The target is an antibiotic biosynthesis monooxygenase from a Solirubrobacterales bacterium: MAGGGVVHIPWYATLFRGERFEEAIQEIAPIALRYGATEYQVYRARDDQYKFLQMAQFDDKLDFERYWLGEEFVSWRSEYSSWYQVPVIYGFTDLITRGGLGREEHRSDGDQRAAVS

The starting antibody Fv, numbered sequentially along each chain: VH: DVQLQESGPSLVKPSQTLSLTCSVTGDSISGKEWSWIRKFPGNRLEYMGYVDSKGETYYNPSLKSRISITRDTSKNQYYLDLNSVTTEDTATYYCANGTLRYWGQGTLVTVSA VL: DIVLTQSPATLSVTPGNSVSLSCRASQSVDKLLHWYQQKSHESPRLLIKAASLRNSGIPSRFSGSGSGTDFTLSINSVETEDFGMYFCQQSLQYPFTFGGGTKLEIK

The two are predicted to dock like this:
């Protein structure tokens, strides 16, 4: 399965749970790395503070399915089920192109993602 | 509320097998992951292994030929067997869930002639 | 295995003062670094998960920070019930590993 994949998981927080959801998603998002993700990101929309986008880079869709259907994520979704709206419908896509310019601001030389990507 | 409790002998002779039971209440062990950890004298903690939701196991390479973790879903228990023990296996043994959020009380096992 | 190095090994503090405990990983663990407290004759108690998220029921005087290889547990205004051992633990890869611990004791 050549083509590395990117999963995108749109979340929508329930009324008054935006900040709580932002905190809760930070518990589960990094765990993707143990299931084989090479990177992850979570974004909160500027124009709708209830809208979040979780992204993770998986070379193998089966690894994402193990993460999503695994005990950790299932337990997390159950624990926080009142903080986000359902259904949660993820998409799995192929990376077509990527680009960038160097940035002055360094994160940390130990940033986990840079070492794997 | 998930609760875990270790049981088994507190004294084991060298070369024997250390056998411990973890009894789980407040949740079913089926479909979830369960771990064993030990703490040596001097406060060093070692992750020993787990049994996963499908009954498959992971063992720390430091123990791999000596350790066995099994479960009995009908009794809601899982087990640790550590073969061929030496005095260096003297430790407090803990059972815990897969994420190490819930821990048993711990049981001290002394390996002595 | 990922080695976690905690410092200092022992921290003597007068109640009411604040302290910081260090944990350094031999390679990046991203945010998958957790902090536990263990008092005498008790099992470990999860304080901070994912580097900075307090576990339910943990007082706000406990906070965590860091990502990658360098992590800090801070305790503002130490109380007498806070004395005991503190361990960090990584969950990026198996086997999960623990730091050697920091003993927090009364000065």
């Amino acid at each position: 399965m050549a083509g590395g994949g990117v999963v995108h998981i749109p979340w929508y927080a329930t009324l008054f749970r935006g900040e709580r959801f932002e905190e809760a998603i930070q518990e589960i998002a990094p765990i993707a790395l143990r299931y084989g993700a090479t990177e992850y990101q979570v974004y909160r929309a500027r124009d709708d503070q209830y809208k979040f986008l979780q992204m993770a880079q998986f070379d193998d869709k089966l690894d994402f399915e193990r993460y999503w259907l695994g005990e950790e994520f299932v337990s997390w979704r159950s624990e926080y089920s009142s903080w986000y709206q359902v259904p949660v419908i993820y998409g799995f896509t192929d990376l077509i192109t990527r680009g960038g310019l160097g940035r002055e601001e360094h994160r940390s030389d130990g940033d986990q993602r840079a070492a794997v990507s | 509320d998930v609760q875990l409790q270790e049981s088994g002998p507190s004294l084991v002779k060298p070369s024997q097998t250390l056998s411990l039971t973890c009894s789980v209440t407040g949740d079913s062990i089926s479909g979830k992951e369960w771990s064993w950890i030990r703490k040596f004298p001097g406060n060093r903690l070692e992750y020993m292994g787990y049994v996963d939701s499908k009954g498959e196991t992971y063992y720390n390479p430091s123990l791999k030929s000596r350790i066995s973790i099994t479960r009995d879903t009908s009794k809601n228990q899982y087990y640790l067997d550590l073969n061929s023990v030496t005095t260096e296996d003297t430790a407090t043994y803990y059972c815990a869930n897969g994420t190490l959020r819930y821990w048993g009380q711990g049981t001290l096992v002394t390996v002595s002639a | 295995d990922i080695v976690l190095t905690q410092s200092p090994a022992t921290l003597s503090v007068t109640p009411g003062n604040s302290v910081s405990l260090s944990c350094r990983a031999s390679q990046s663990v991203d945010k998958l670094l957790h902090w536990y407290q263990q008092k005498s004759h008790e099992s470990p108690r999860l304080l901070i998960k994912a580097a900075s998220l307090r576990n339910s029921g943990i007082p706000s005087r406990f906070s965590g920070s860091g990502s990658g290889t360098d992590f800090t547990l801070s305790i503002n205004s130490v109380e007498t019930e806070d004395f005991g051992m503190y361990f960090c633990q990584q969950s990026l890869q198996y086997p999960f590993t623990f730091g050697g611990g920091t003993k927090l004791e009364i000065k």

All structures and binding outcomes here are computational predictions, and none has been measured.

Is the variant with light-chain D30N and L32M predicted to bind more strongly than the starting design? No, it appears to bind far more weakly. In CDR-L1, D30 lies against target L33 and hydrogen-bonds to target Y40, while L32 rests on target P30 and I31. The variant has no reliable pose, so losing either the charge or leucine's branched shape could be responsible.

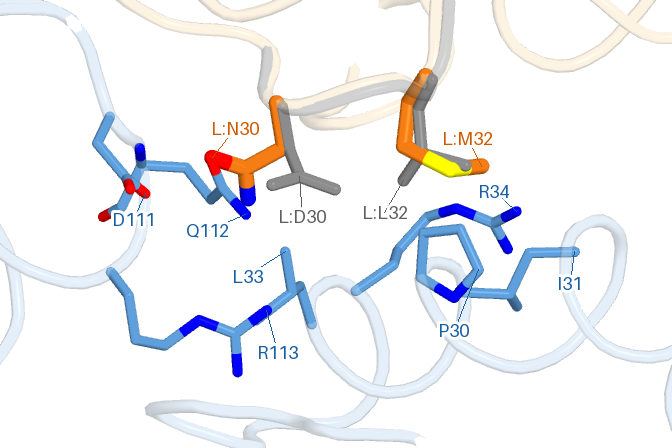
Light-chain D30N and L32M overlaid on the earlier pose near target P30, I31, L33 and R34, with old side chains gray, new ones orange and target residues blue. Dashes in these pictures mark polar contacts in a single prediction; only those that persist from model to model count as bonds in the text.

Do heavy-chain E33T and light-chain L92A leave predicted affinity intact? No, it drops sharply. Heavy-chain E33 makes a backbone hydrogen bond to target E71, despite their like charges, and light-chain L92 touches target L33. No dependable pose emerges. Threonine should ease the repulsion, so the hydrophobic contact lost with alanine is a plausible, unproven cause.

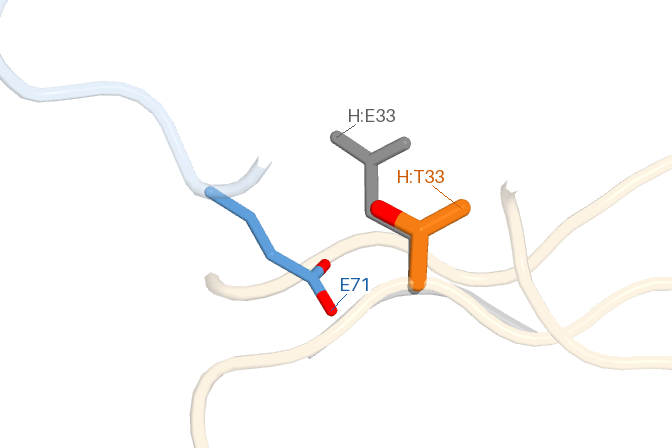
Heavy-chain E33T overlaid on the earlier pose beside target E71.

If we make heavy-chain T99P and light-chain S91D, do we lose predicted affinity? No, we gain it. In CDR-L3, D91 keeps serine's backbone hydrogen bond to target R34 and adds a salt bridge to that arginine. In CDR-H3, P99 gives up threonine's contact with target E72. The new charge pair is the likelier source of the gain, though neither replacement is tested alone. Both carry forward into the running best.

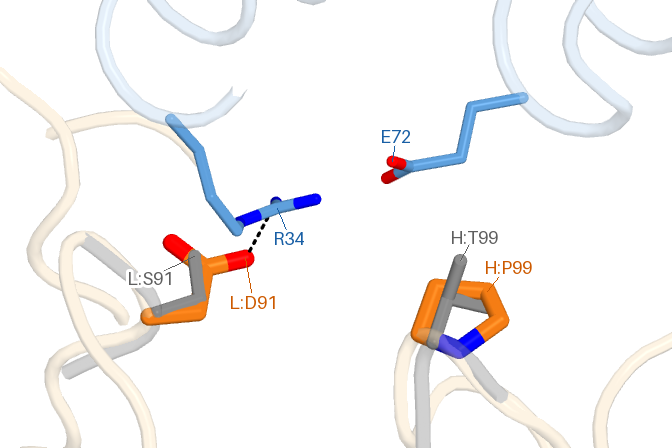
Light-chain S91D and heavy-chain T99P with target R34 and E72.

Would heavy-chain K32R and E33S be predicted to bind better or worse than the running best? Better. In CDR-H1, K32 leans on target E71, whereas R32 hydrogen-bonds to target S75. S33 retains the backbone bond to target E71 and adds side-chain hydrogen bonding. A neutral hydroxyl probably suits that acidic neighbour better than another carboxylate does. Both replacements join the running best.

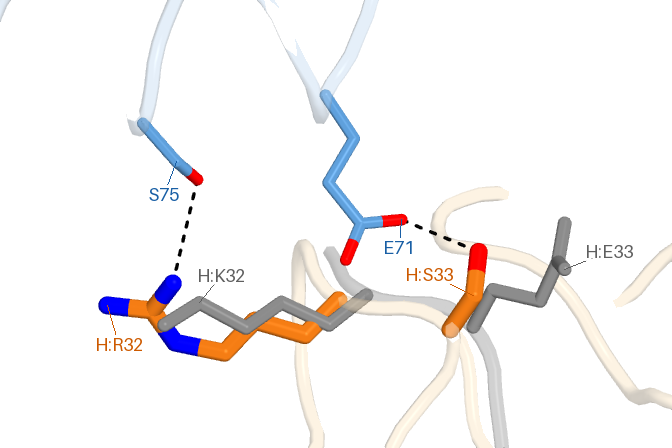
Heavy-chain K32R and E33S with target E71 and S75.

What is the expected effect of heavy-chain G31N and light-chain D91Y? They are expected to diminish binding greatly. Heavy-chain G31 only grazes target E71, but light-chain D91 forms the salt bridge to target R34, which a bulky, neutral tyrosine cannot supply. That may be the main cost, although the variant cannot be placed with confidence.

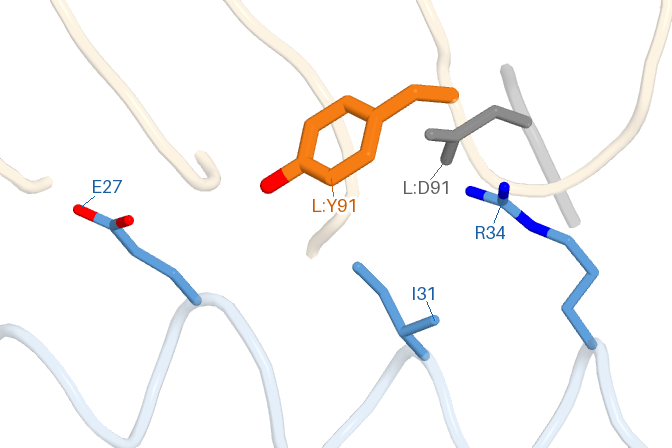
Light-chain D91Y with target E27, I31 and R34.

How do heavy-chain R32I and light-chain L53F alter the modelled interaction? It is diminished. Heavy-chain I32 touches target E71 but cannot make arginine's hydrogen bond to target S75. In CDR-L2, L53 contacts target Q26 and E27, while F53 contacts target E23 and Q26. Both replacements present nonpolar groups to a polar surface, and either could cost binding.

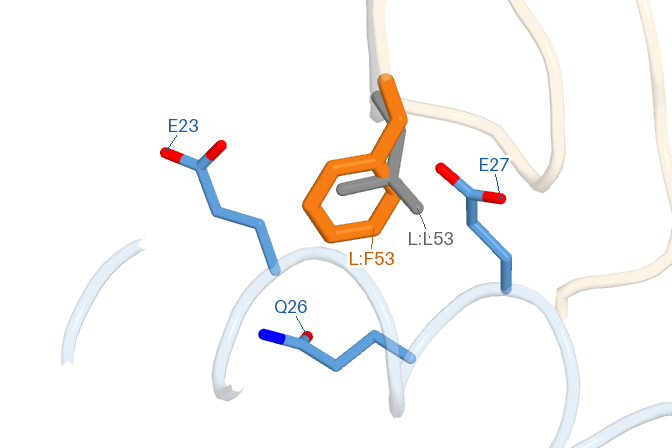
Light-chain L53F with target E23, Q26 and E27.

Is the variant with light-chain D30I and L92E predicted to bind more strongly? No, it appears far weaker, and its pose is uncertain. Isoleucine cannot reproduce the hydrogen bond from D30 to target Y40, and glutamate puts a charge where L92 meets hydrophobic target L33. Each looks like a chemical mismatch.

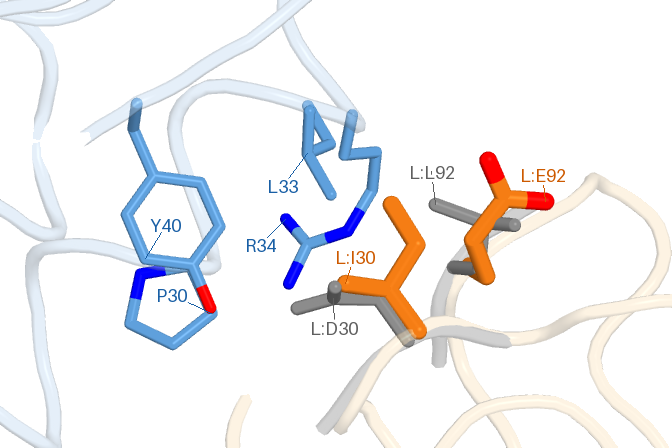
Light-chain D30I and L92E overlaid on the earlier pose near target P30, L33, R34 and Y40.

Do heavy-chain R32Y and light-chain L32S preserve predicted affinity? No, it falls steeply, and no trustworthy pose remains. Tyrosine replaces the arginine that bonds to target S75, while small, polar serine replaces the leucine on target P30 and I31. Leaving that hydrophobic patch poorly covered may explain part of the fall.

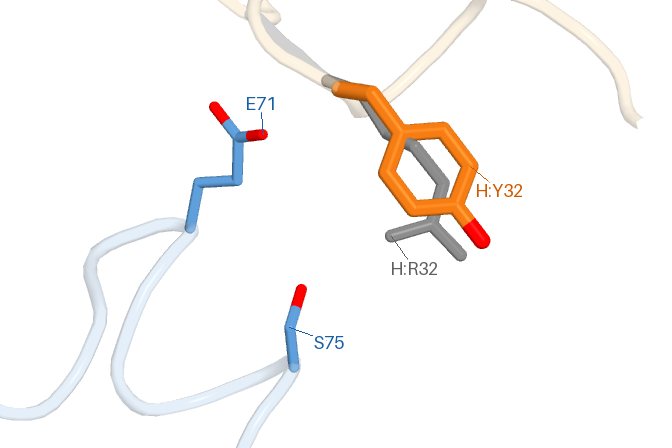
Heavy-chain R32Y overlaid on the earlier pose near target E71 and S75.

If we make light-chain D30I and A50G, do we lose predicted affinity? Yes, much of it. A50 in CDR-L2 only brushes target Q26, while D30I again removes the hydrogen-bonding partner of target Y40. The model finds no convincing placement. The recurrence points toward D30, though glycine might also loosen its own loop.

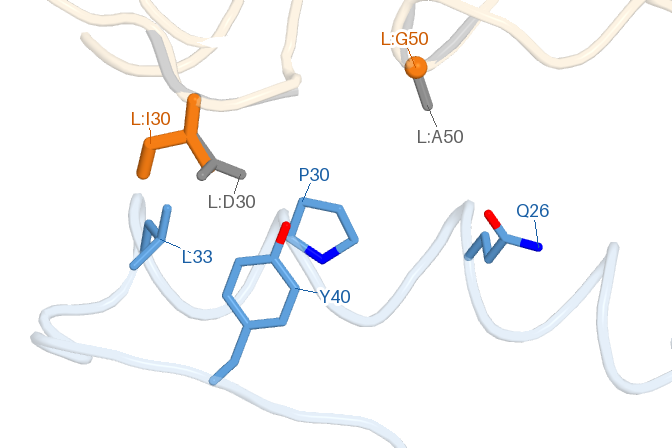
Light-chain D30I and A50G overlaid on the earlier pose near target Q26, P30, L33 and Y40.

Would heavy-chain S53N and light-chain D91Y be predicted to bind better or worse than the running best? Far worse. Heavy-chain S53 in CDR-H2 hardly reaches target E71, and light-chain D91 pairs with target R34. The variant docks differently: heavy-chain N53 touches target Y12 and hydrogen-bonds to target Q85, while light-chain Y91 meets target F16 and makes a backbone bond to target R17. These contacts apparently do not compensate for the original arrangement.

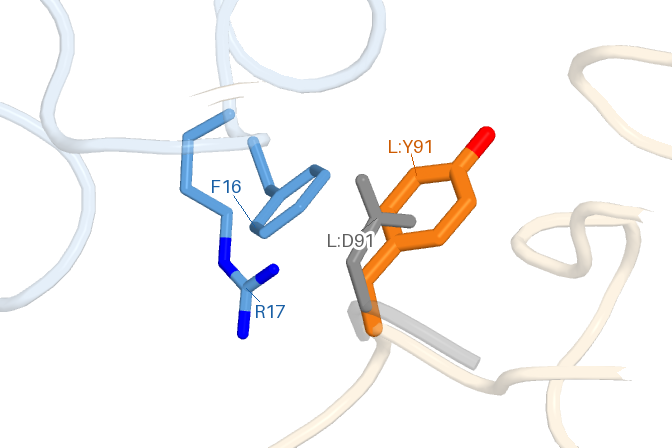
Light-chain D91Y with target F16 and R17, the earlier binder overlaid on the variant's pose.

What should we expect from heavy-chain S53F and light-chain D30R? Binding is expected to diminish greatly, with no secure pose. Phenylalanine adds bulk at a marginal contact with target E71. Arginine reverses the charge and lengthens the side chain beside target L33 and Y40, where it may not fit.

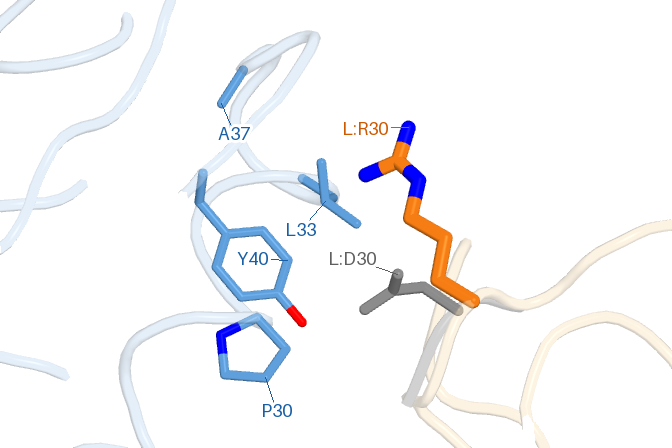
Light-chain D30R overlaid on the earlier pose near target P30, L33, A37 and Y40.

How do heavy-chain S33H and light-chain L32Y alter the modelled interaction? It is greatly diminished. Rings replace both the serine that hydrogen-bonds to target E71 and the leucine against target P30 and I31. Crowding is plausible at either site, but there is no reliable structure to confirm it.

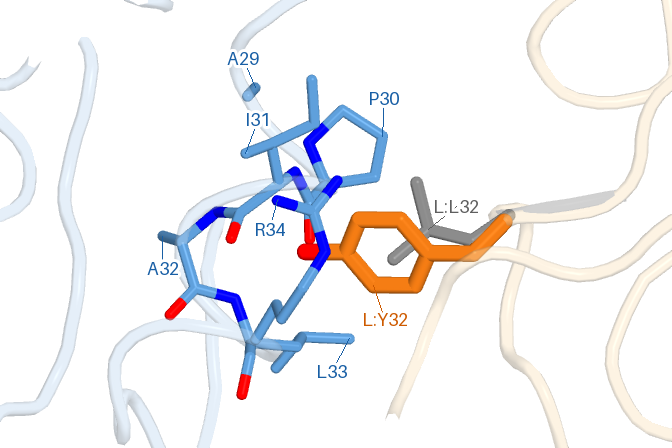
Light-chain L32Y overlaid on the earlier pose near target P30, I31 and their neighbours.

Is the variant with heavy-chain R32N and light-chain L32W predicted to bind more strongly? No, it appears much weaker and lacks a settled pose. Asparagine has less reach than the arginine bonded to target S75, and tryptophan may be too large for leucine's place on target P30 and I31.

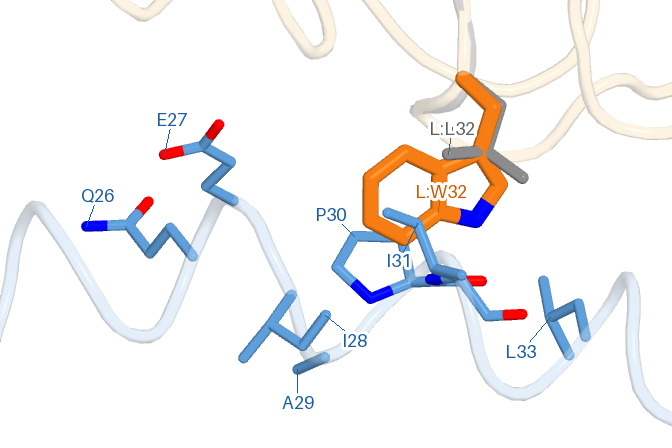
Light-chain L32W overlaid on the earlier pose near target E27, P30, I31 and their neighbours.

Do light-chain K31Q and D91S leave predicted affinity intact? No, it drops sharply. K31 lies against target P30, and D91S removes the charge that pairs with target R34. Yet the starting design holds its pose with S91, whereas this variant's pose is doubtful, so the missing salt bridge may not be the whole explanation.

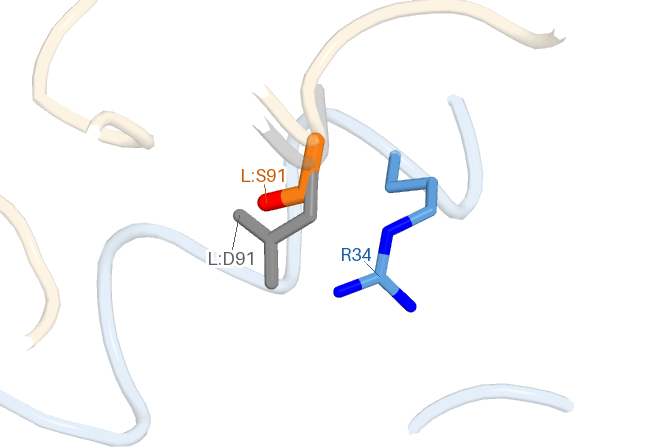
Light-chain D91S overlaid on the earlier pose beside target R34.

If we make heavy-chain S53R and R101H, do we lose predicted affinity? Yes, it falls a long way. Where S53 scarcely touches target E71, R53 rests against it and hydrogen-bonds to the backbone of target L69. In CDR-H3, however, R101 forms a salt bridge with target E79, and the shorter, mostly neutral H101 keeps no stable contact. That loss probably outweighs the additions.

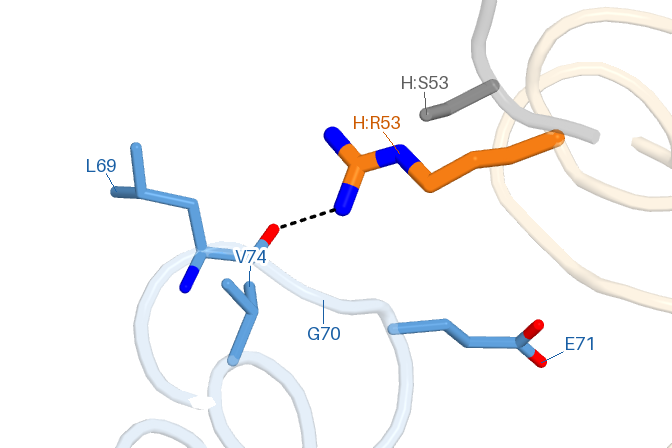
Heavy-chain S53R with target L69, G70, E71 and V74.

Would heavy-chain R32N and S33P be predicted to bind better or worse than the running best? Worse. N32 loses the hydrogen bond to target S75 and only skims it and target E71. P33, with neither a hydroxyl nor a backbone NH, touches target E71 without serine's hydrogen bonds. Heavy-chain S53 now bonds to that glutamate, which may soften the loss. Because R32N allows a pose here, light-chain L32W looks the likelier disruptor in their earlier pairing.

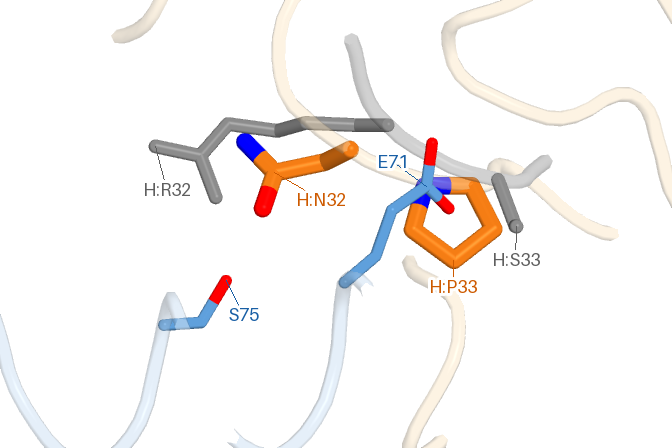
Heavy-chain R32N and S33P with target E71 and S75.

What is the expected effect of heavy-chain S53P and light-chain L32F? They are expected to diminish binding greatly, leaving the pose unresolved. Proline constrains CDR-H2 at a slight contact with target E71. Phenylalanine keeps a hydrophobic group for target P30 and I31, so shape may matter there as well as hydrophobicity.

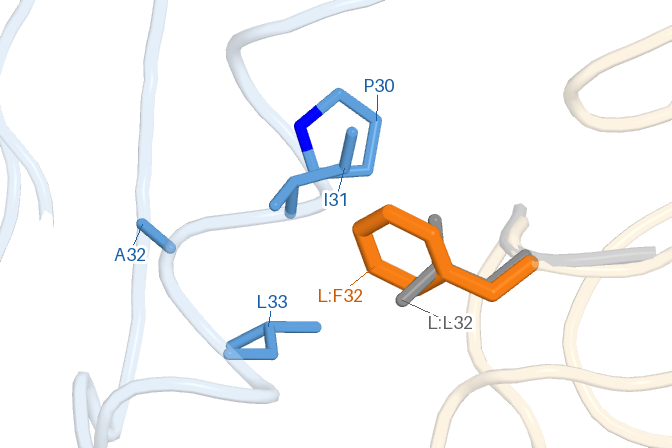
Light-chain L32F overlaid on the earlier pose near target P30, I31, A32 and L33.

How do light-chain L32P and L92I alter the modelled interaction? It is greatly diminished, and no credible pose is found. The leucines normally cover target P30, I31 and L33. Proline shortens the side chain and restricts the backbone, while isoleucine moves the branch point, so either could spoil a close fit.

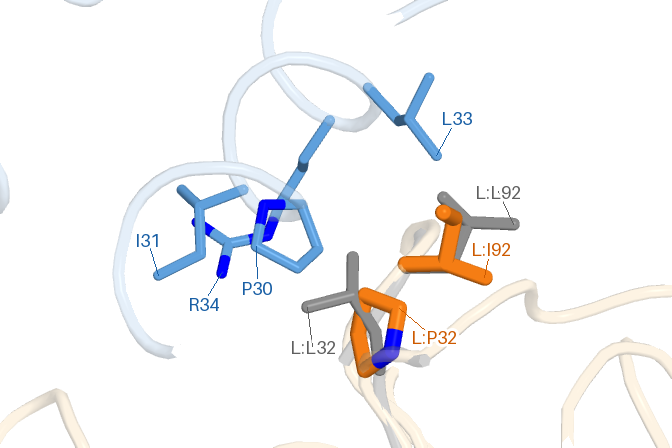
Light-chain L32P and L92I overlaid on the earlier pose near target P30, I31, L33 and R34.

The best design overall carries heavy-chain K32R, E33S and T99P with light-chain S91D. It is predicted to bind far better than the start, through a confidently modelled interface: VH: DVQLQESGPSLVKPSQTLSLTCSVTGDSISGRSWSWIRKFPGNRLEYMGYVDSKGETYYNPSLKSRISITRDTSKNQYYLDLNSVTTEDTATYYCANGPLRYWGQGTLVTVSA VL: DIVLTQSPATLSVTPGNSVSLSCRASQSVDKLLHWYQQKSHESPRLLIKAASLRNSGIPSRFSGSGSGTDFTLSINSVETEDFGMYFCQQDLQYPFTFGGGTKLEIK

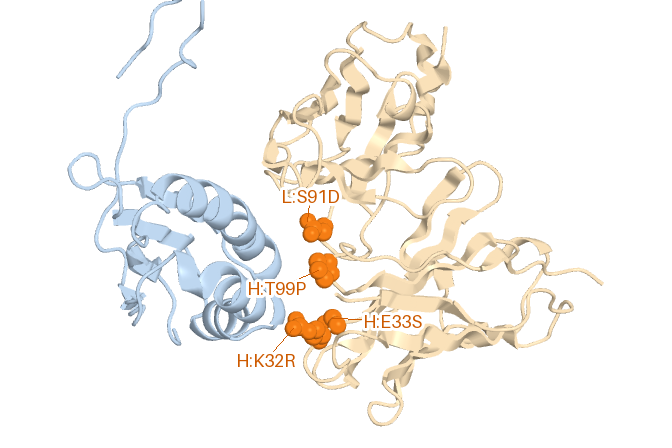
The final complex, with the target pale blue, the binder pale orange and side chains that differ from the start as orange spheres.

Against this target, the predictions favor complementary charges around a closely fitted hydrophobic patch. Target R34 is best met by an aspartate at light-chain 91, with light-chain Y94 and F96 alongside. Target E79 pairs with heavy-chain R101, and target E27 with light-chain K49, a framework residue never varied here. Hydrogen bonds favor a small hydroxyl at heavy-chain 33 for target E71, a long arginine at heavy-chain 32 for target S75, and aspartate at light-chain 30 for target Y40. Leucines at light-chain 32 and 92 suit target P30, I31 and L33, while light-chain K31 and L53 add contacts with target P30, Q26 and E27.

The predictions argue against placing an acid beside target E71, giving up the salt bridges to target R34 or E79, or replacing light-chain D30, L32 or L92, even with similar residues. Since every variant pairs two replacements, these preferences for individual positions remain inferences.